The target is a type II toxin-antitoxin system RelE/ParE family toxin from an unclassified Salinisphaera.

Target sequence: MIYNVYLRRAAERDVVEAQQWYEQQQAGLAAEFNAEFNALMDRLAEAPFLYPQKYRGVRRAVLRRFPFLIWYQVQESRITILACTHGKANPIKLPSRLR

Starting nanobody, numbered sequentially along the chain: QVQLVESGGRLVQTGGSLRLSCAASGDTDSIRVIGWFRQAPGKEREFVAAIYWLVGTTYYADSVAGRFTISRDNAKNTVALQMNSLKPEDTAIYYCAADVSDDDDIRFDYWGQGTQVTVSS

Co-folded model of the target and the binder:
Amino acid sequence: MIYNVYLRRAAERDVVEAQQWYEQQQAGLAAEFNAEFNALMDRLAEAPFLYPQKYRGVRRAVLRRFPFLIWYQVQESRITILACTHGKANPIKLPSRLR
Amino acid sequence: QVQLVESGGRLVQTGGSLRLSCAASGDTDSIRVIGWFRQAPGKEREFVAAIYWLVGTTYYADSVAGRFTISRDNAKNTVALQMNSLKPEDTAIYYCAADVSDDDDIRFDYWGQGTQVTVSS
Repeated sequence: MIYNVYLRRAAERDVVEAQQWYEQQQAGLAAEFNAEFNALMDRLAEAPFLYPQKYRGVRRAVLRRFPFLIWYQVQESRITILACTHGKANPIKLPSRLR
Repeated sequence: QVQLVESGGRLVQTGGSLRLSCAASGDTDSIRVIGWFRQAPGKEREFVAAIYWLVGTTYYADSVAGRFTISRDNAKNTVALQMNSLKPEDTAIYYCAADVSDDDDIRFDYWGQGTQVTVSS
């Protein structure tokens, strides 16, 4: 059975914002960020429990080349991406986004 | 609003490959998710594959996982469905559909007219 990855609307916006920021830094970086993000989505679909839980059933994956954290949960055959946050982002707001 | 036109359906042999295309027009900036659905004679329409329009994340029905690949051509406002290792059970009218919702629910409110795929034994 393959798990399917779904994004909350807020997680979609996180990814788009990161892409936009990287493209402003250098042409082509948005495409590289997007490719690594979706490669991680493929890995999660194959191995949803690869990363440990960090907060009340929420798991945290990491991108390798970019300092971003992917917060997700697994329910039955569904993976839900809750947030895509910079590694130095303010952690105070994170619990409300993970609900 | 959003208009969707499918193309590429035809007759192919079992084990063959086929690439479908979905051209989106109108308010394409509002598109969140593009999906492919299919309906065989006498059966209910079923989900096949979907892609998040901006971020490119994809998901698939169990019956097609590993055989079908959905992708987007960012320059052309088109979504493709590459279908490999086709089986007679894949015979259906294939529909492209769009979700334009701004909440966490995905609802496919816009539909194309469909394209026929027939896989012969």

Every structure here is modelled, and every gain, loss or tie is a computational estimate rather than a measurement.

## Mutant 1: R32Q

Problem: With the starting nanobody as the reference, what does R32Q do in CDR1?

Solution: It brings a large predicted loss. The binder's Arg32 forms a salt bridge with the target's Glu12, hydrogen-bonds to the Leu7 backbone and lies against Arg9 despite their like charges. The mutant cannot be placed reliably, which suggests that the salt bridge, impossible for neutral glutamine, outweighs that repulsion.

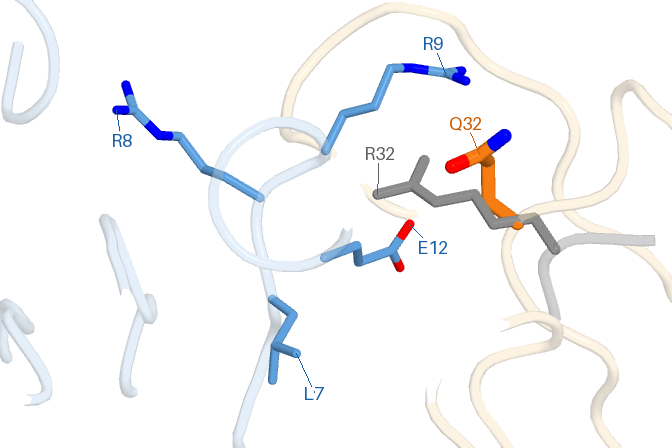
R32Q beside the target's Leu7, Arg8, Arg9 and Glu12, with the old side chain gray, the new one orange and target residues blue. The close-ups each come from a single predicted structure, whose polar contacts are dashed; only those that persist from model to model count as bonds in the text.

## Mutant 2: Y52K

Problem: How does Y52K, in CDR2, compare with the reference?

Solution: The predicted loss is large. The binder's Tyr52 rests against the target's Tyr6, Leu7 and Glu12 and hydrogen-bonds to the Leu7 backbone. Lysine yields no dependable binding mode, probably because a flexible chain cannot stand in for that broad ring.

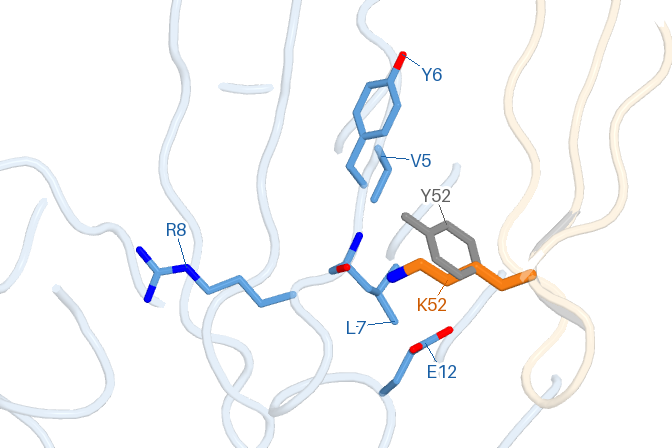
Y52K, overlaid on the reference pose, near the target's Tyr6, Leu7 and Glu12.

## Mutant 3: Y52H

Problem: What happens with Y52H, a different ring at the same position?

Solution: Again there is a large predicted loss, with the complex left uncertain. Histidine is aromatic but shorter, and may be unable both to cover the target's Tyr6 and Leu7 and to reach the backbone as the tyrosine hydroxyl can.

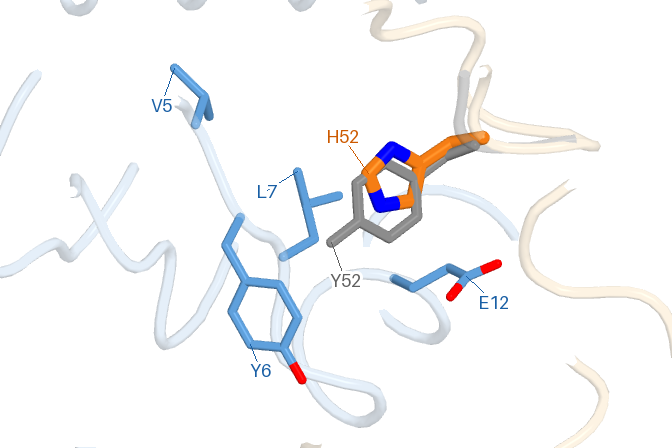
Y52H with the target's Val5, Tyr6, Leu7 and Glu12.

## Mutant 4: R32V/T57R/D102R

Problem: What comes of R32V/T57R/D102R, one replacement in each CDR?

Solution: A large loss is predicted, and no trustworthy arrangement emerges. The binder gives up the salt bridges from Arg32 to the target's Glu12 and from Asp102 to its Arg9. Bulky arginine also replaces Thr57, which nestles against the target's Val5, Leu7 and Met41. Any of these could be responsible.

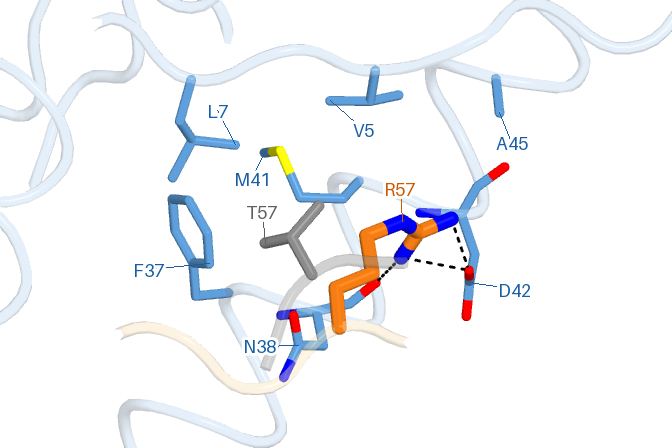
T57R amid the target's Val5, Leu7, Asn38 and Met41.

## Mutant 5: T57L

Problem: How does T57L fare on its own in CDR2?

Solution: It suffers a large predicted loss, with no reliable placement. Leucine might seem suited to the target's Val5, Leu7 and Met41, but the binder's Thr57 also hydrogen-bonds to Asn38 on the neighbouring helix. Leucine lacks the hydroxyl and may be too big for the space.

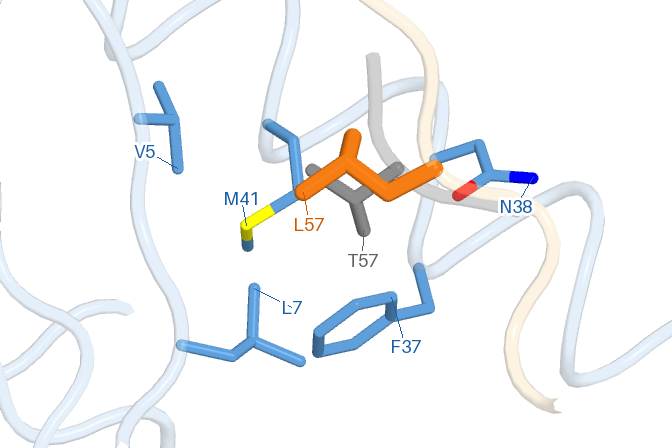
T57L with the target's Val5, Leu7, Phe37, Asn38 and Met41.

## Mutant 6: Y52H/T57N/Y59F

Problem: What is the combined effect of Y52H/T57N/Y59F in CDR2?

Solution: The three give a large predicted loss and an unresolved binding mode. Besides changing Tyr52 and Thr57, the mutant strips the hydroxyl from the binder's Tyr59, which lies on the target's Asn4 and Tyr6. Y52H alone is already damaging, so we learn little about the other two.

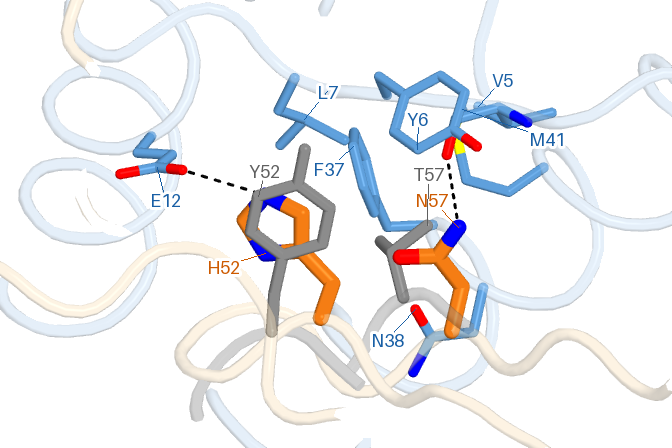
T57N and Y52H near the target's Val5, Tyr6, Leu7, Glu12 and Asn38.

## Mutant 7: D104S

Problem: What does D104S do in CDR3?

Solution: The result is a large predicted loss. The binder's Asp104 sits against the target's Arg8 and hydrogen-bonds to the Arg9 backbone. With serine the model finds no convincing complex, suggesting that this positive patch needs aspartate's charge or reach.

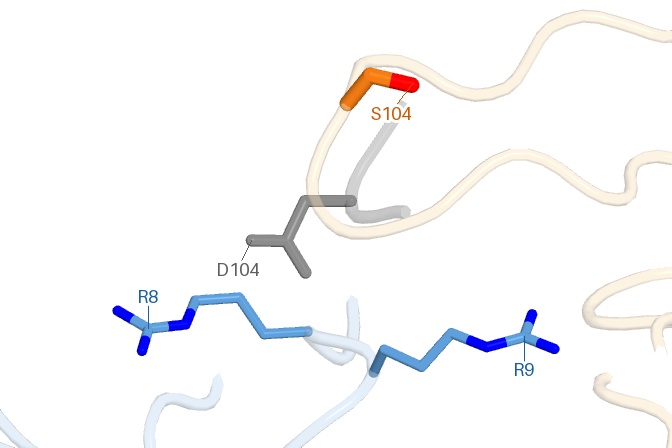
D104S beside the target's Arg8 and Arg9.

## Mutant 8: V55F

Problem: How does the binder respond to V55F in CDR2?

Solution: It takes a large predicted loss. The binder's Val55 fits among the target's Leu7, Glu12 and Val15, while its backbone hydrogen-bonds to Asn38. The mutant has no dependable fit, plausibly because a phenyl ring overfills the spot.

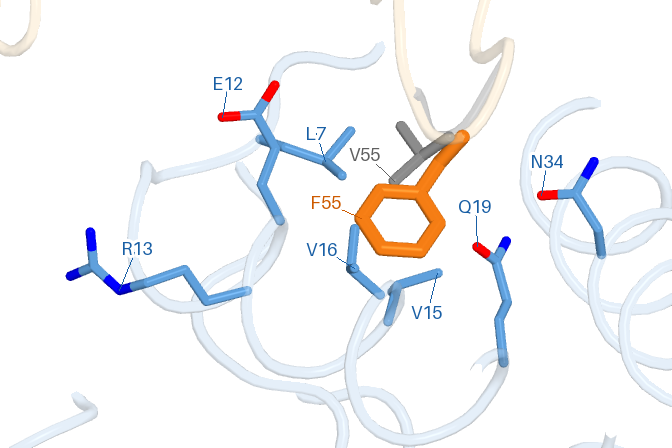
V55F, overlaid on the reference pose, near the target's Leu7, Glu12, Val15 and Val16.

## Mutant 9: T58A

Problem: What follows from T58A, also in CDR2?

Solution: This is a predicted gain, and the mutant becomes the reference. Neither threonine nor alanine keeps a consistent contact with the target, but the backbone of the binder's Val55 picks up a hydrogen bond to the target's Asn34. The smaller residue may let the loop settle differently.

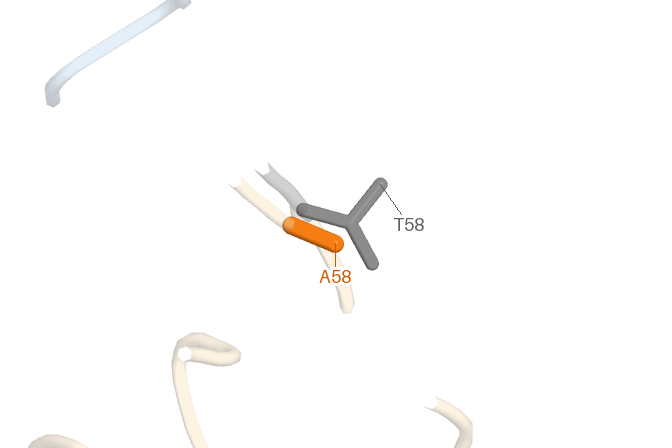
T58A, with no target residue near enough to draw.

## Mutant 10: T28I/G56M/F108Y

Problem: How does T28I/G56M/F108Y, spread over all three CDRs, compare with the new reference?

Solution: Together they bring a predicted gain, and all are carried into the reference. Binder positions 28 and 108 make no lasting target contact before or after. Gly56 grazes the target's Asn38, and Met56 grazes Asn34 as well, while the binder's Val55 loses touch with Glu12 and Phe37. These contacts do not explain the gain, and no single replacement can be credited.

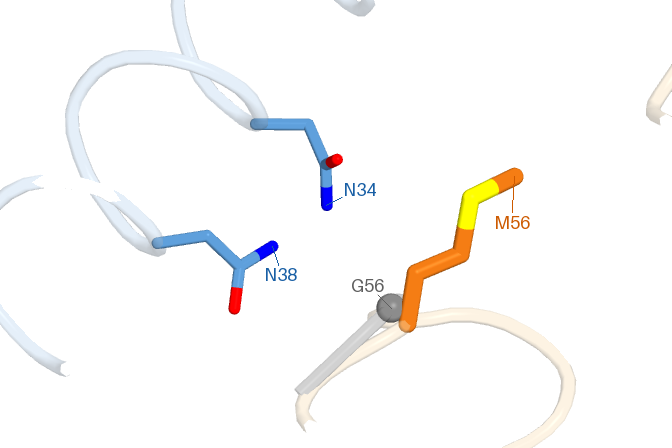
G56M next to the target's Asn34 and Asn38.

## Mutant 11: L54F

Problem: What does L54F change in CDR2?

Solution: The prediction is essentially a tie, so the reference stays. Leucine and phenylalanine both lean on the target's Val16, and the binder's Val55 regains contact with Glu12 and Phe37. Position 54 appears to have room for either hydrophobic side chain.

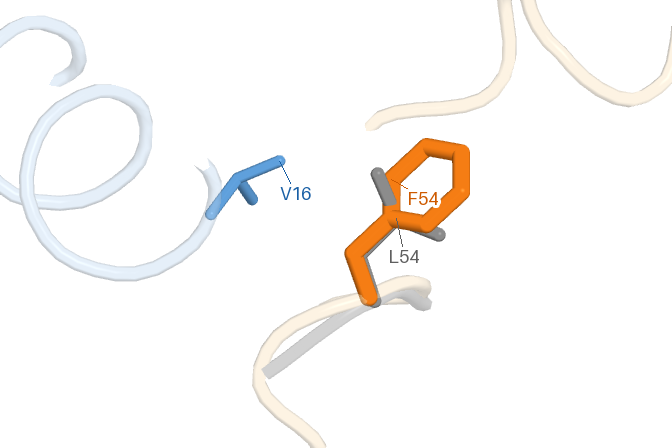
L54F beside the target's Val16.

## Mutant 12: T57S

Problem: What is the effect of T57S, which removes one methyl group?

Solution: A large predicted loss follows. The binder's Ser57 keeps the hydrogen bond to the target's Asn38 but loses threonine's contacts with Val5, Leu7 and Met41. Elsewhere, the binder's Ala65 parts from the target's Ile2, though Val55 regains Glu12 and Phe37. Taken with T57L, this suggests that the site needs both a hydroxyl and a compact nonpolar group.

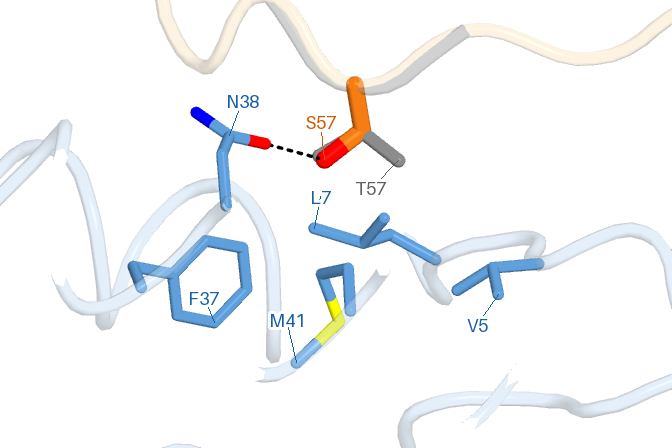
T57S with the target's Val5, Leu7, Asn38 and Met41.

## Mutant 13: Y52R

Problem: How does arginine fare at position 52, in Y52R?

Solution: The model predicts a large loss and cannot settle on a complex. Arginine could in principle pair with the target's Glu12, but like lysine and histidine it seems unable to reproduce tyrosine's fit against Tyr6 and Leu7.

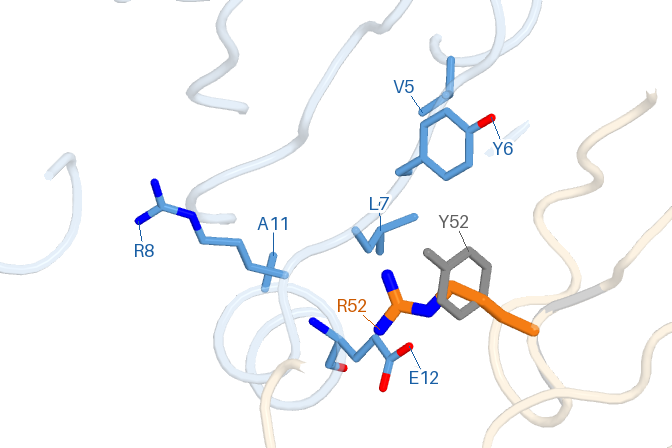
Y52R, overlaid on the reference pose, near the target's Tyr6, Leu7, Arg8 and Glu12.

## Mutant 14: A58G

Problem: What happens when A58G removes the side chain altogether?

Solution: The predicted effect is neutral, and Ala58 is retained. Both residues only brush the target's Val5. The binder's Val55 gains contact with the target's Phe37, while its Asp104 loses contact with Arg8. The alanine methyl seems dispensable.

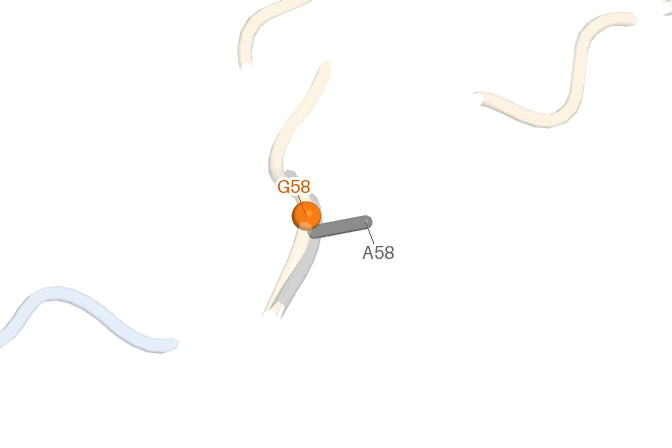
A58G, with no target residue in drawing range.

## Mutant 15: T57N/A58L/D102E

Problem: What does T57N/A58L/D102E do across CDR2 and CDR3?

Solution: It produces a large predicted loss. The binder's Asn57 touches the target's Leu7 and hydrogen-bonds to the Val5 backbone, but gives up Met41 and Asn38. Leu58 no longer brushes Val5. Asp102 forms salt bridges with the target's Arg9 and Arg13 in the reference, whereas the longer Glu102 only skims them. The binder's Arg32 also rests less on Glu12, and Ala65 leaves Ile2. This mutant alone cannot apportion the blame.

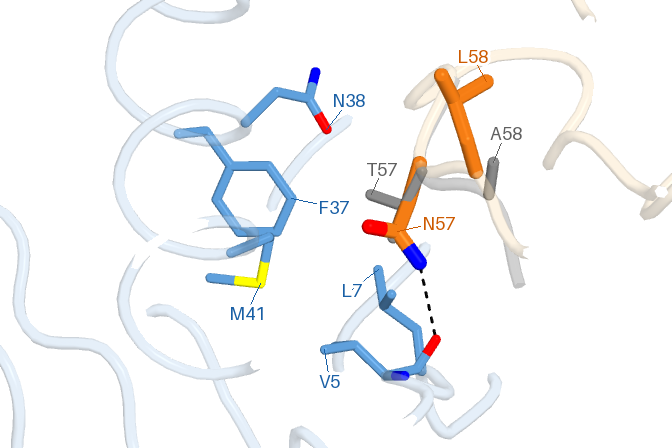
T57N and A58L near the target's Val5, Leu7, Asn38 and Met41.

## Mutant 16: A58L

Problem: What does A58L do by itself?

Solution: It is enough for a large predicted loss, so the previous mutant says little about T57N or D102E. The binder's Leu58 loses alanine's light touch on the target's Val5, and Ala65 again separates from Ile2. Since alanine and glycine both outdo threonine and leucine, bulk here probably disturbs how the binder sits.

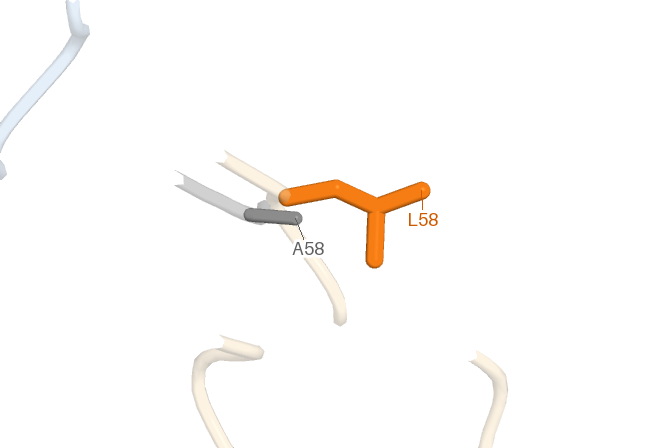
A58L, with no target residue close enough to show.

## Mutant 17: Y59Q

Problem: How does Y59Q, in CDR2, compare with the reference?

Solution: A gain is predicted, and the replacement is kept. The binder's Gln59 preserves tyrosine's contacts with the target's Asn4 and Tyr6 and adds a hydrogen bond to the Val5 backbone. A flexible amide suits the exposed backbone of a strand, which likely accounts for the gain.

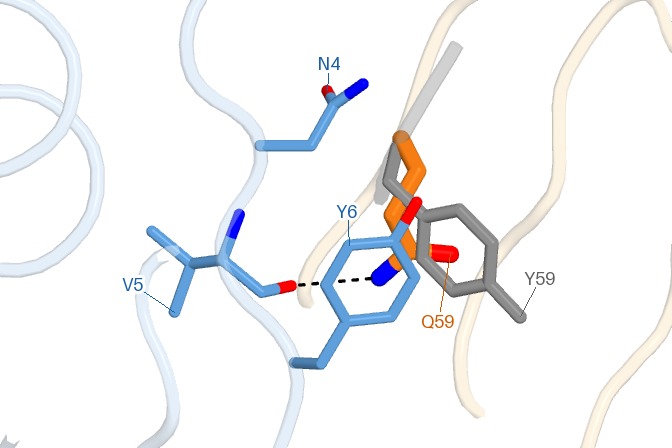
Y59Q alongside the target's Asn4, Val5 and Tyr6.

## What the predictions favor

The best design is T28I/G56M/T58A/Y59Q/F108Y, with a confidently modelled interface and a large predicted gain over the start.

Final sequence: QVQLVESGGRLVQTGGSLRLSCAASGDIDSIRVIGWFRQAPGKEREFVAAIYWLVMTAQYADSVAGRFTISRDNAKNTVALQMNSLKPEDTAIYYCAADVSDDDDIRYDYWGQGTQVTVSS

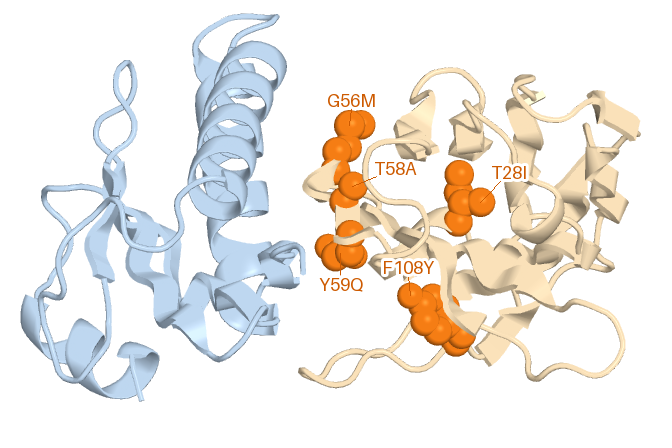
The final complex, with the target pale blue, the binder pale orange and side chains that differ from the start as orange spheres.

The predictions favor a binder that hydrogen-bonds along the target's first strand and the loop before it. Tyr52 and Arg32 reach the Leu7 backbone, Gln59 reaches Val5, and the framework's Tyr60 and Asp62 reach Asn4 and Ile2. Tyrosine is preferred at 52, and glutamine over tyrosine at 59.

Between that strand and the helices, they favor compact side chains: valine at binder position 55, and threonine at 57 to contact the target's Val5, Leu7 and Met41 while hydrogen-bonding to Asn38. Position 54 accepts leucine or phenylalanine against the target's Val16, and 58 does best as alanine or glycine.

They also favor complementary charges, with the binder's Arg32 facing Glu12, Asp102 facing Arg9 and Arg13, and Asp104 beside Arg8, although Asp102 is never changed alone. The changes to avoid are neutralizing 32 or 104, putting lysine, histidine or arginine at 52, adding bulk at 55 or 58, and making Thr57 either larger or smaller.